# Nanobody variants against a UPF0033 domain-containing protein

A methionine on a helix, flanked in sequence by a proline and surrounded by charged side chains, was the most distinctive residue of this site on the target, a UPF0033 domain-containing protein. The site spanned that helix and a neighboring strand. All structures and binding outcomes described here were computed rather than measured.

Target sequence: MAEQKVDVKGETCPVPLVEARKALRKAAPGDIVEIEGTHPASKKEIPMAVEALGLELVDIQEKNGVWTIKIRK

Starting nanobody (VHH) sequence: QVKLEESGGGLVQAGRSLRLSCAASEHIDNLKAMGWFRQAPGKERESVAVIRSPLDRTSYADSVKGRFTISRDNAKKTLYLQMNSLKPEDTAVYYCAARRYGSREFDSWGQGTQVTVSS

In silico complex, binder last:
Amino acid sequence: MAEQKVDVKGETCPVPLVEARKALRKAAPGDIVEIEGTHPASKKEIPMAVEALGLELVDIQEKNGVWTIKIRK
Amino acid sequence: QVKLEESGGGLVQAGRSLRLSCAASEHIDNLKAMGWFRQAPGKERESVAVIRSPLDRTSYADSVKGRFTISRDNAKKTLYLQMNSLKPEDTAVYYCAARRYGSREFDSWGQGTQVTVSS
């Protein structure tokens, strides 16, 4: 089981979602993908896309305008 | 754990309305679910209404459908329960609860607020 980190701080749509999908495509089953960003719309869009893919959201956090989303492939 | 504080309870005549509020210590869009539960004297605590992330899907107990509405304001970190057409049977302590991602159950609870509906 591996963990990938994706830094999309400062990016706006569609970049955070595109990078999240790209990392998930590369990840093996059971891997963790962690996305870190700042765009409010992407904080909503990424969990919606993860649910549509049938994947597990493990954690969502936000501090000082920086959110993290942890996903299990 | 999320710290939760309920408010808005009180004594009200049947047929009237109340709105409950629940203030949270963190961003509530980080949570997998939030909900309202209630416990009347001598009864088990029951689910009243639940709202689930990320699509804000809602569910309600049959006894409150059409009368109660759960909602939340992410900017204010606040969960609401609008209670219309109140009945004496709605008399209970109402609790706000939250479920974090990765948790199997609701793991954060408020202290409760009393709602009393008189005929």
């Amino acid at each position: 089981m591996a963990e990938q980190k994706v830094d999309v701080k400062g990016e706006t749509c569609p970049v955070p979602l595109v990078e999240a999908r790209k990392a998930l495509r590369k990840a093996a089953p059971g891997d963790i993908v962690e996305i870190e960003g700042t765009h409010p719309a992407s904080k909503k869009e990424i969990p919606m896309a993860v649910e549509a893919l049938g994947l597990e959201l493990v954690d969502i956090q936000e501090k000082n305008g920086v959110w993290t989303i942890k996903i299990r492939k | 754990q999320v710290k939760l504080e309920e408010s808005g309870g009180g004594l009200v005549q049947a047929g009237r309305s109340l709105r409950l509020s629940c203030a949270a210590s963190e961003h509530i869009d980080n949570l997998k679910a939030m909900g309202w539960f209630r416990q009347a004297p001598g009864k088990e605590r029951e689910s009243v209404a639940v709202i689930r992330s990320p699509l804000d899907r809602t569910s309600y107990a049959d006894s409150v459908k059409g009368r109660f509405t759960i909602s939340r304001d992410n900017a204010k970190k606040t969960l609401y329960l609008q209670m219309n057409s109140l009945k004496p049977e709605d008399t209970a302590v109402y609790y706000c609860a939250a479920r974090r991602y990765g948790s199997r159950e609701f793991d954060s609870w408020g202290q409760g607020t009393q709602v009393t509906v008189s005929s």

Residues were numbered sequentially along each chain, not by an antibody scheme. In the starting model, the binder's CDR1 residues His27, Asp29 and Asn30 met target Lys43 and the strand from Ile60 to Glu62. In CDR2, Pro54 and Leu55 lay on the target helix around Met48, while Tyr101 of CDR3 rested on target Leu57 and Ile60. Each variant was built on and compared with the parent sequence, meaning the best design up to that point. All changes were in the binder.

## 1. P54H

P54H was predicted to be unfavorable for binding. The binder's Pro54, in CDR2, had nestled against Pro47, Met48 and Glu51 of the target helix. With histidine there, no reliable complex was obtained, possibly because the larger polar ring did not fit the spot. Proline was retained.

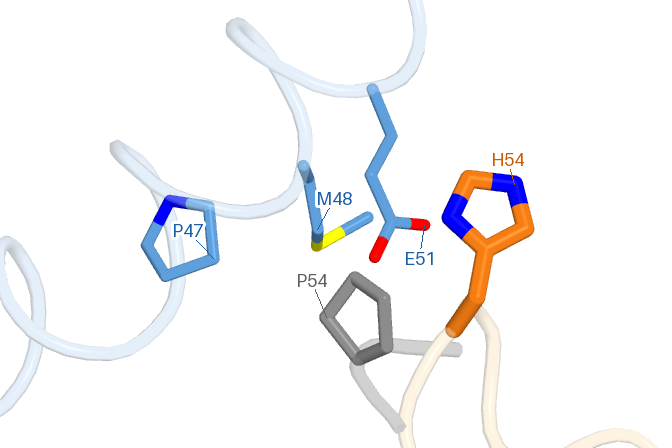
Close-up of P54H with target Pro47, Met48 and Glu51, showing the old side chain in gray, the new one in orange and the target's residues in blue. Only one of the repeated predictions is pictured each time, with dashes for its possible hydrogen bonds; the text counts only contacts that most of the models share.

## 2. P54K

When P54K was introduced into the parent sequence, predicted binding declined. Lysine might in principle have paired with target Glu51, but the model could not place this variant with confidence. A long, flexible side chain seemed a poor substitute for the compact proline ring, and it was dropped.

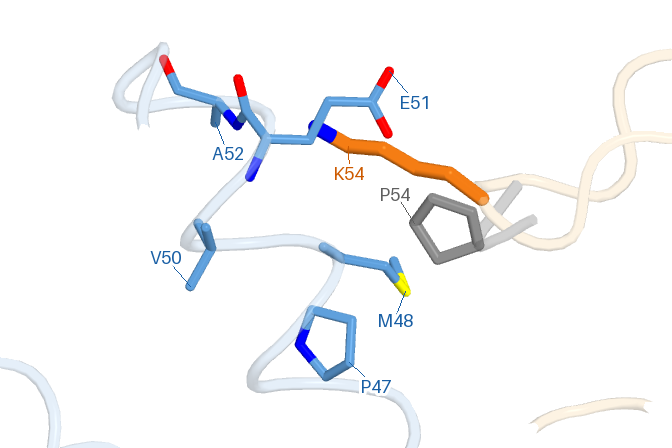
P54K laid onto the earlier design's pose, near target Pro47, Met48 and Glu51.

## 3. Y101L

The computed outcome for Y101L, relative to the parent sequence, was a loss. Tyr101 of CDR3 had covered Leu57 and Ile60 on the target strand, whereas the leucine variant had no dependable binding mode. Hydrophobicity alone was apparently not enough, so tyrosine stayed.

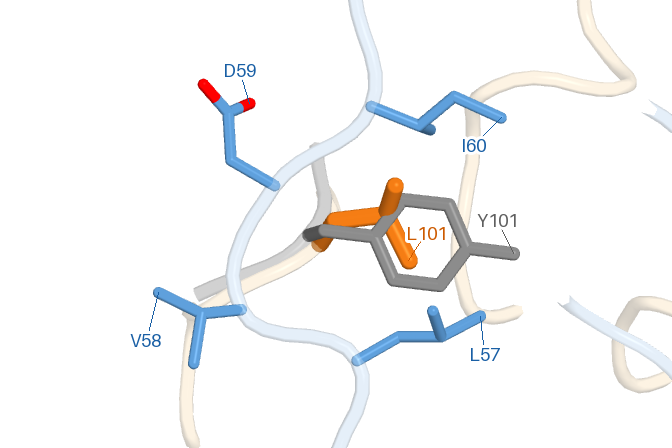
Y101L beside the target strand from Leu57 to Ile60.

## 4. P54V/G102S

The P54V/G102S variant gave neither gain nor loss in predicted binding. Binder Val54 still touched target Glu51 but lost proline's contacts with Pro47 and Met48. In CDR3, where Gly102 had only grazed target Val58, Ser102 formed a main-chain hydrogen bond with it. These effects may have cancelled, though neither change was tested alone. The parent sequence stood.

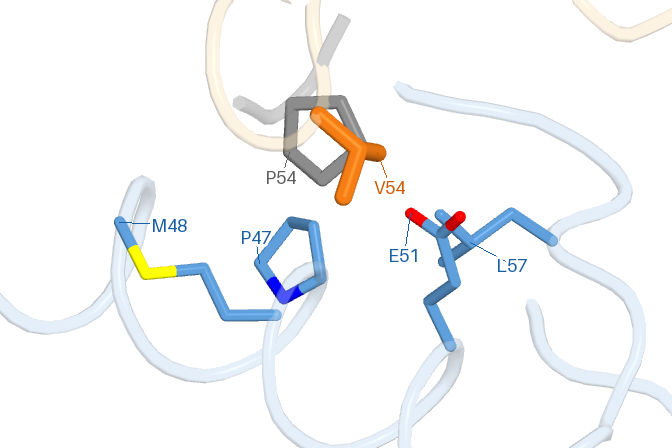
The P54V change with target Pro47, Met48, Glu51 and Leu57.

## 5. P54E

Put simply, P54E was expected to make the binder hold the target less tightly. Proline's packing on the target helix gave way to an uncertain pose. Repulsion from target Glu51 was possible, but lysine had also fared poorly, suggesting that shape mattered more than the sign of the charge. The change was discarded.

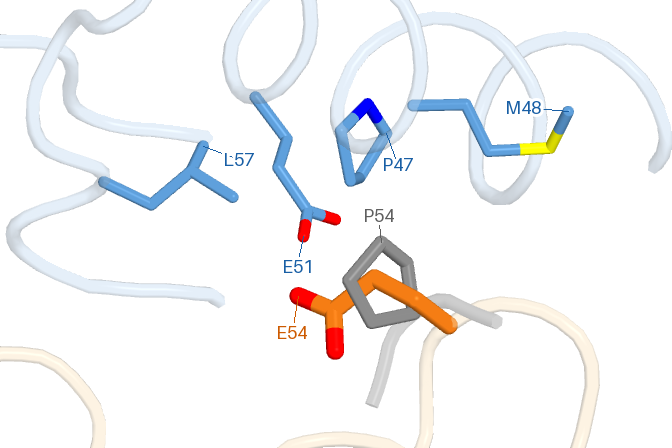
P54E near target Pro47, Met48, Glu51 and Leu57.

## 6. A33E/L55Y

For the binder carrying A33E/L55Y, modelled association was strongly favored over the parent sequence. In CDR2, Leu55 had touched only target Met48. Tyr55 lay against both Met48 and Glu51 and hydrogen-bonded to the Met48 backbone, combining a broad ring with a polar group that leucine lacks. Position 33, in CDR1, made no lasting target contact as either residue.

Elsewhere, binder Arg100 gained a salt bridge with target Asp59, and binder Asp29 settled against target Lys43 while nearing the like-charged Glu62. Tyr55 offered the more visible explanation, but the changes were never separated. Both entered the parent sequence.

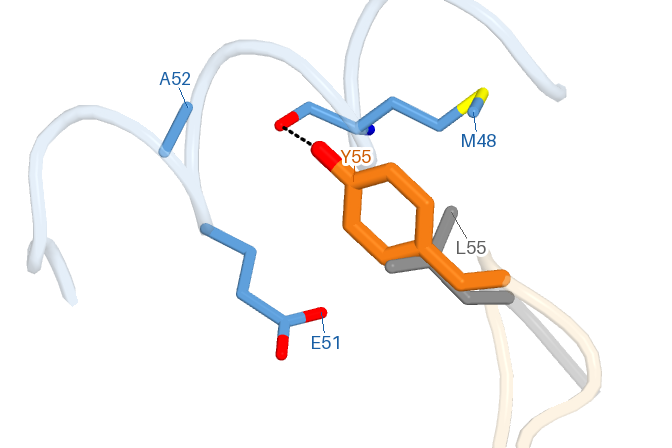
The L55Y change with target Met48, Glu51 and Ala52.

## 7. N30Q

N30Q was predicted to be highly unfavorable for binding. Asn30 of CDR1 had hydrogen-bonded to target Lys43 while resting on Ile60 and Gln61. Glutamine kept that packing, but its hydrogen bond went to the backbone of target Glu62 instead, and binder Arg100 lost its salt bridge with target Asp59. The extra methylene probably put the amide out of register with Lys43. Asparagine was kept.

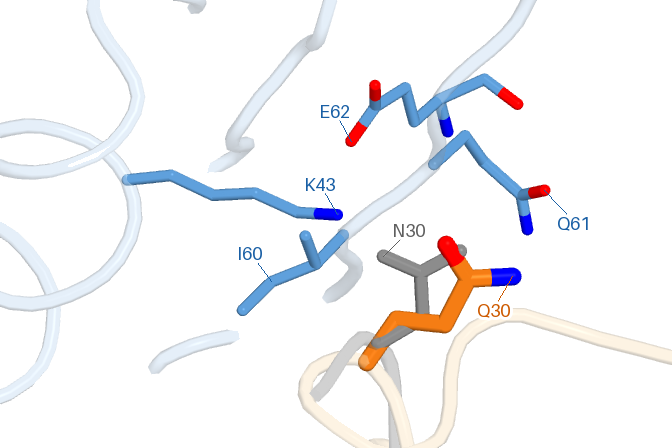
N30Q among target Lys43, Ile60, Gln61 and Glu62.

## 8. R104K

When R104K was introduced, predicted binding held steady. Neither arginine nor lysine at this CDR3 position engaged the target consistently, and the charge was conserved. Binder Asp29 moved away from target Glu62 without evident benefit. The parent sequence was unchanged.

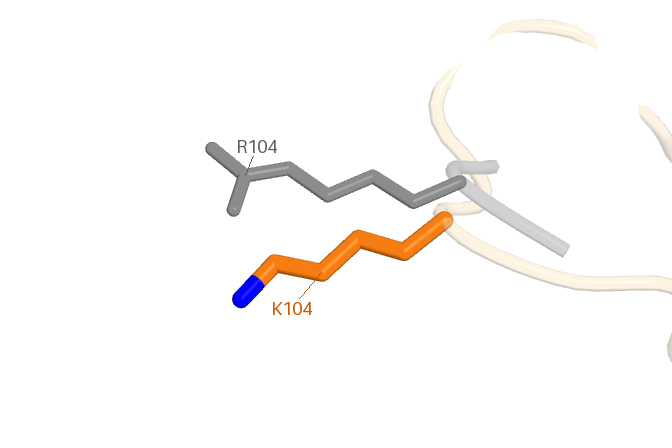
R104K, with no target residue near enough to be drawn.

## 9. Y101V

The computed outcome for Y101V was a large loss. Where binder Tyr101 had covered target Leu57 and Ile60, valine touched Val58 and Asp59 as well, yet the neighboring binder Arg100 lost its salt bridge with Asp59. The short side chain may have reached the strand only by shifting the loop. Touching more residues did not make a better design, and valine was dropped.

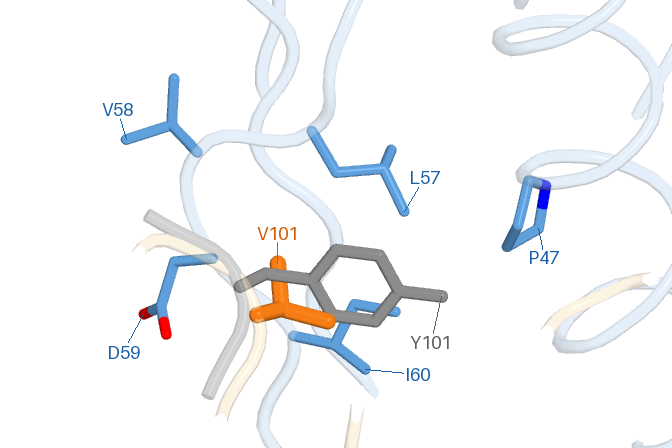
Y101V with target Pro47 and the strand from Leu57 to Ile60.

## 10. Y101L

The Y101L variant, now built on the parent sequence containing A33E/L55Y, was predicted to bind far worse. Tyrosine's packing on target Leu57 and Ile60 was again replaced by an unresolved pose. The earlier gain evidently did not make the ring at binder position 101 dispensable, and tyrosine remained.

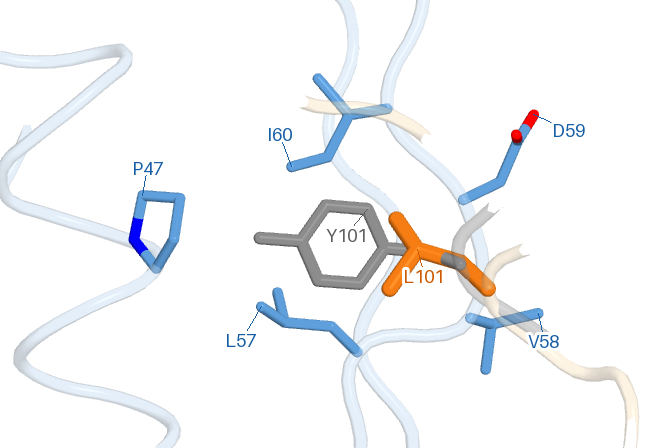
Y101L with target Pro47, Leu57, Val58, Asp59 and Ile60.

## 11. R57L

Put simply, R57L was expected to leave the binder holding the target about as tightly as before. The binder's Arg57, in CDR2, had formed a salt bridge with target Glu51, while leucine made no persistent contact. Exposed ion pairs often contribute little because water competes for both partners, which may have applied here. The change was not adopted.

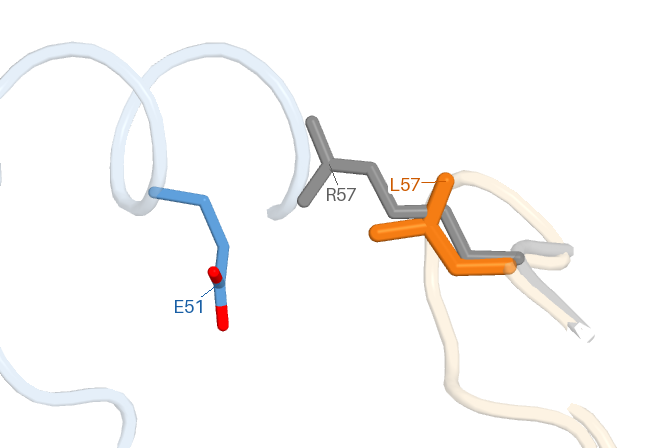
R57L with target Glu51.

## 12. R100L/Y101F

For the binder carrying R100L/Y101F, modelled association was strongly disfavored, and no trustworthy pose emerged. Binder Arg100 had paired with target Asp59 and hydrogen-bonded to the Ile60 backbone, interactions that a leucine side chain cannot make. Phenylalanine kept the ring that had lain on target Leu57 and Ile60 but lacked the hydroxyl. The loss could not be assigned to either change, and both were discarded.

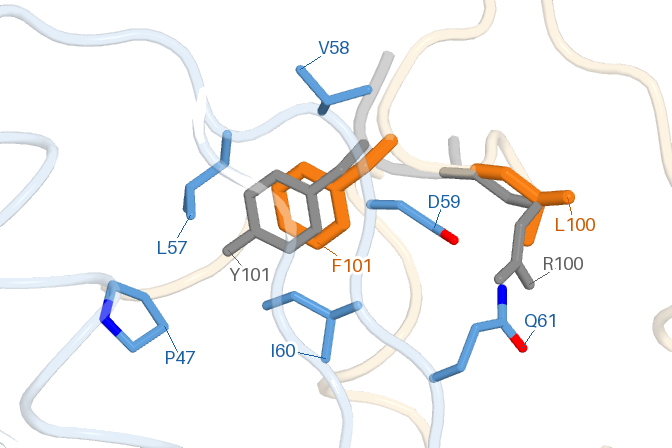
R100L/Y101F with target Pro47 and the strand from Leu57 to Gln61.

## 13. I28T

I28T was predicted to be favorable for binding. Neither isoleucine nor threonine at this CDR1 position held a target contact, so the effect was presumably indirect. Binder Gly102 gained a main-chain hydrogen bond with target Val58, while binder His27 left target Glu62 and binder Asp29 lost its packing and salt bridge with target Lys43. These mixed shifts did not clearly explain the gain. Thr28 joined the parent sequence.

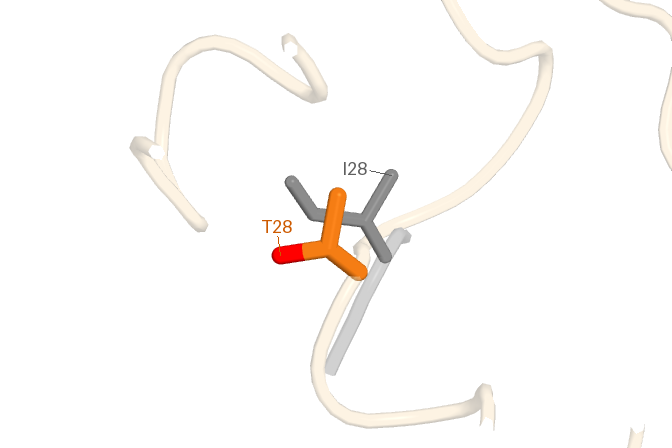
I28T, with no target residue close enough to be shown.

## 14. P54Y

When P54Y was introduced, predicted binding declined sharply. Binder Pro54 had rested on target Pro47 and Met48, whereas tyrosine lay on Met48 and Glu51. The adjacent binder Tyr55 lost its hydrogen bond to Met48 and its contact with Glu51, and binder Arg100 lost its bond to the target Ile60 backbone. The bulky ring appeared to displace its neighbor, so proline stayed.

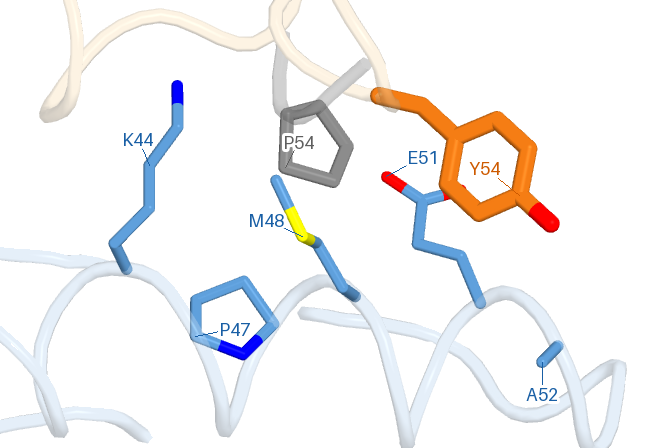
P54Y against target Lys44, Pro47, Met48, Glu51 and Ala52.

## 15. N30G

The computed outcome for N30G was a large loss. Glycine only brushed target Lys43 and Ile60, giving up asparagine's hydrogen bond and packing, and the salt bridge from binder Arg100 to target Asp59 disappeared. Binder Asp29 regained its salt bridge with target Lys43, though it also approached the like-charged Glu62. That pairing did not appear to replace Asn30, which was retained.

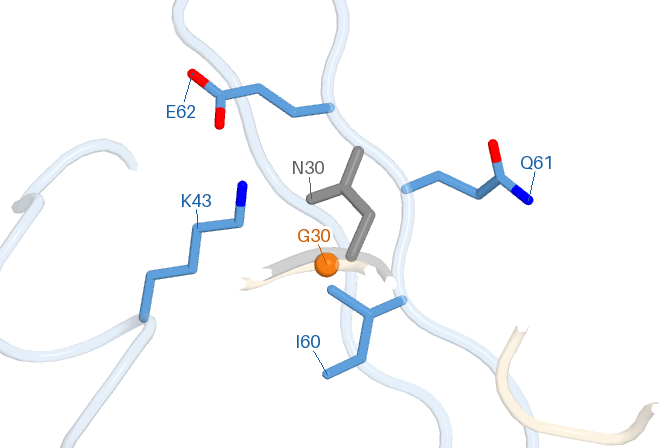
N30G with target Lys43, Ile60, Gln61 and Glu62.

## 16. S53P

The S53P variant was predicted to bind far worse. Serine and proline at this CDR2 position both merely skimmed target Glu51. Binder Pro54 gained contact with Glu51, but binder Asn30 came off target Ile60, and binder Arg100 lost its links to target Asp59 and Ile60. Consecutive prolines may have constrained the loop enough to tilt the binder away from the strand. The change was dropped.

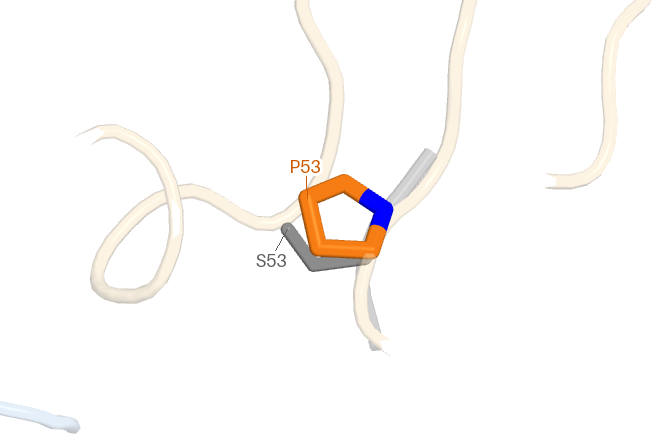
S53P, with no target residue within drawing range.

## 17. S53H

Put simply, S53H was expected to make the binder hold the target more tightly. Binder Ser53 had hardly reached target Glu51, whereas histidine lay against target Pro47, with no other contacts gained or lost. Aromatic rings pack well on proline, and histidine probably filled space that serine had left empty without proline's backbone restriction. His53 entered the parent sequence.

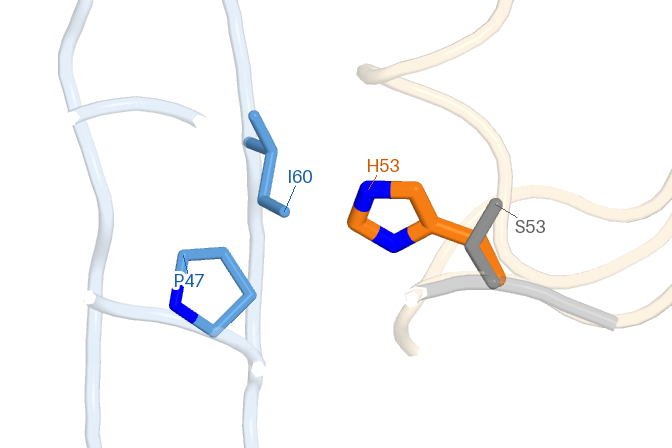
S53H with target Pro47 and Ile60.

## 18. N30V

For the binder carrying N30V, modelled association was strongly disfavored. Valine preserved the packing on target Ile60 and Gln61, but its side chain could not hydrogen-bond to Lys43. Binder Asp29 again paired with target Lys43 and neared Glu62, without rescuing the variant. Glutamine, glycine and valine had all lost the hydrogen bond to Lys43, pointing to it as the reason asparagine was preferred. Asn30 stayed.

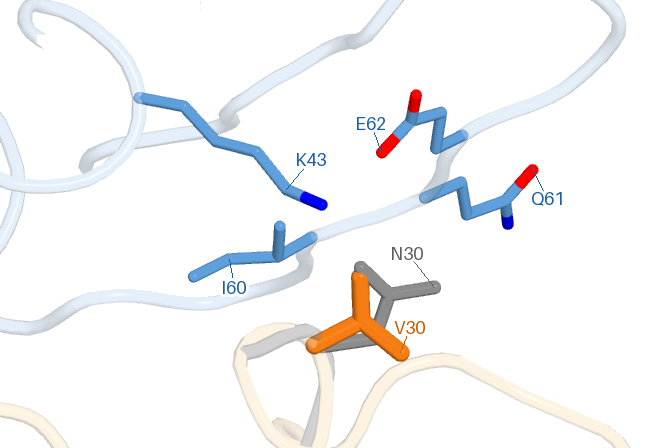
N30V with target Lys43, Ile60, Gln61 and Glu62.

## 19. D29E/Y101F

D29E/Y101F was predicted to be unfavorable for binding. In CDR1, Asp29 had by now formed a salt bridge with target Lys44, but the longer glutamate only grazed Lys43, Lys44 and Ile60. Binder Phe101 stayed on target Leu57 and Ile60 while losing tyrosine's contact with Asp59, and binder His53 came off target Pro47. Either change could have been responsible, and neither was carried forward.

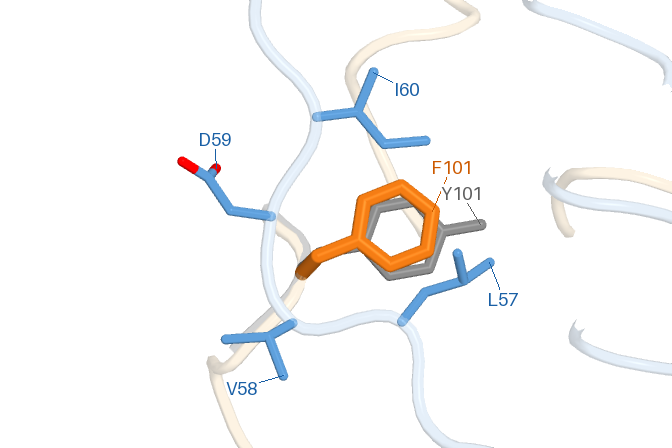
The Y101F change beside target Leu57, Val58, Asp59 and Ile60.

## The best design

The best design carried I28T/A33E/S53H/L55Y. It was predicted to bind far better than the starting nanobody, and its interface was modelled with confidence.

Final sequence: QVKLEESGGGLVQAGRSLRLSCAASEHTDNLKEMGWFRQAPGKERESVAVIRHPYDRTSYADSVKGRFTISRDNAKKTLYLQMNSLKPEDTAVYYCAARRYGSREFDSWGQGTQVTVSS

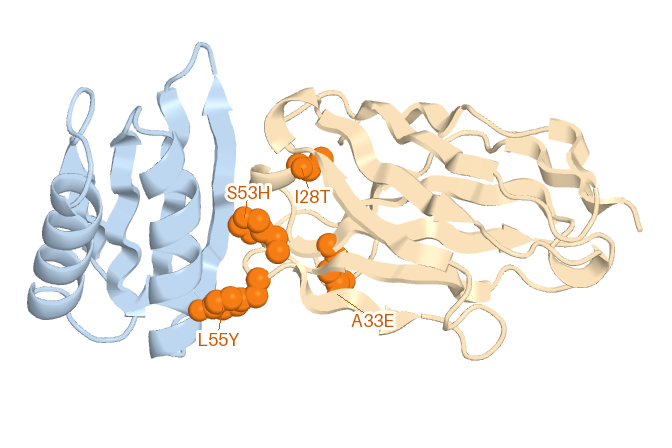
The whole final complex, with the target in pale blue, the binder in pale orange and side chains that differ from the start as orange spheres.

## What this target wanted from a binder

On the target helix, the predictions favored a row of rings in CDR2: His53 on target Pro47, Pro54 on Pro47 and Met48, and Tyr55 on Met48 and Glu51 with a hydrogen bond to the Met48 backbone. Tyr55 was only ever introduced together with Glu33. Binder position 54 appeared to need a compact side chain, and valine was tolerated there when accompanied by G102S.

Along the target strand, the predictions favored binder Tyr101 over target Leu57, Asp59 and Ile60, with binder Arg100 paired to Asp59. That salt bridge vanished in several of the large losses, although Arg100 was never changed alone.

In CDR1, the predictions favored Asn30, whose short amide reached target Lys43 while it lay on Ile60 and Gln61. Binder Asp29 paired with target Lys44, and threonine was preferred to isoleucine at binder position 28 despite making no steady contact.

The predictions argued against bulky or charged residues at binder position 54, proline at 53, leucine or valine at 101, and any replacement at 30 that gave up the hydrogen bond to target Lys43. The changes tried at binder Arg57 and Arg104 made little computed difference.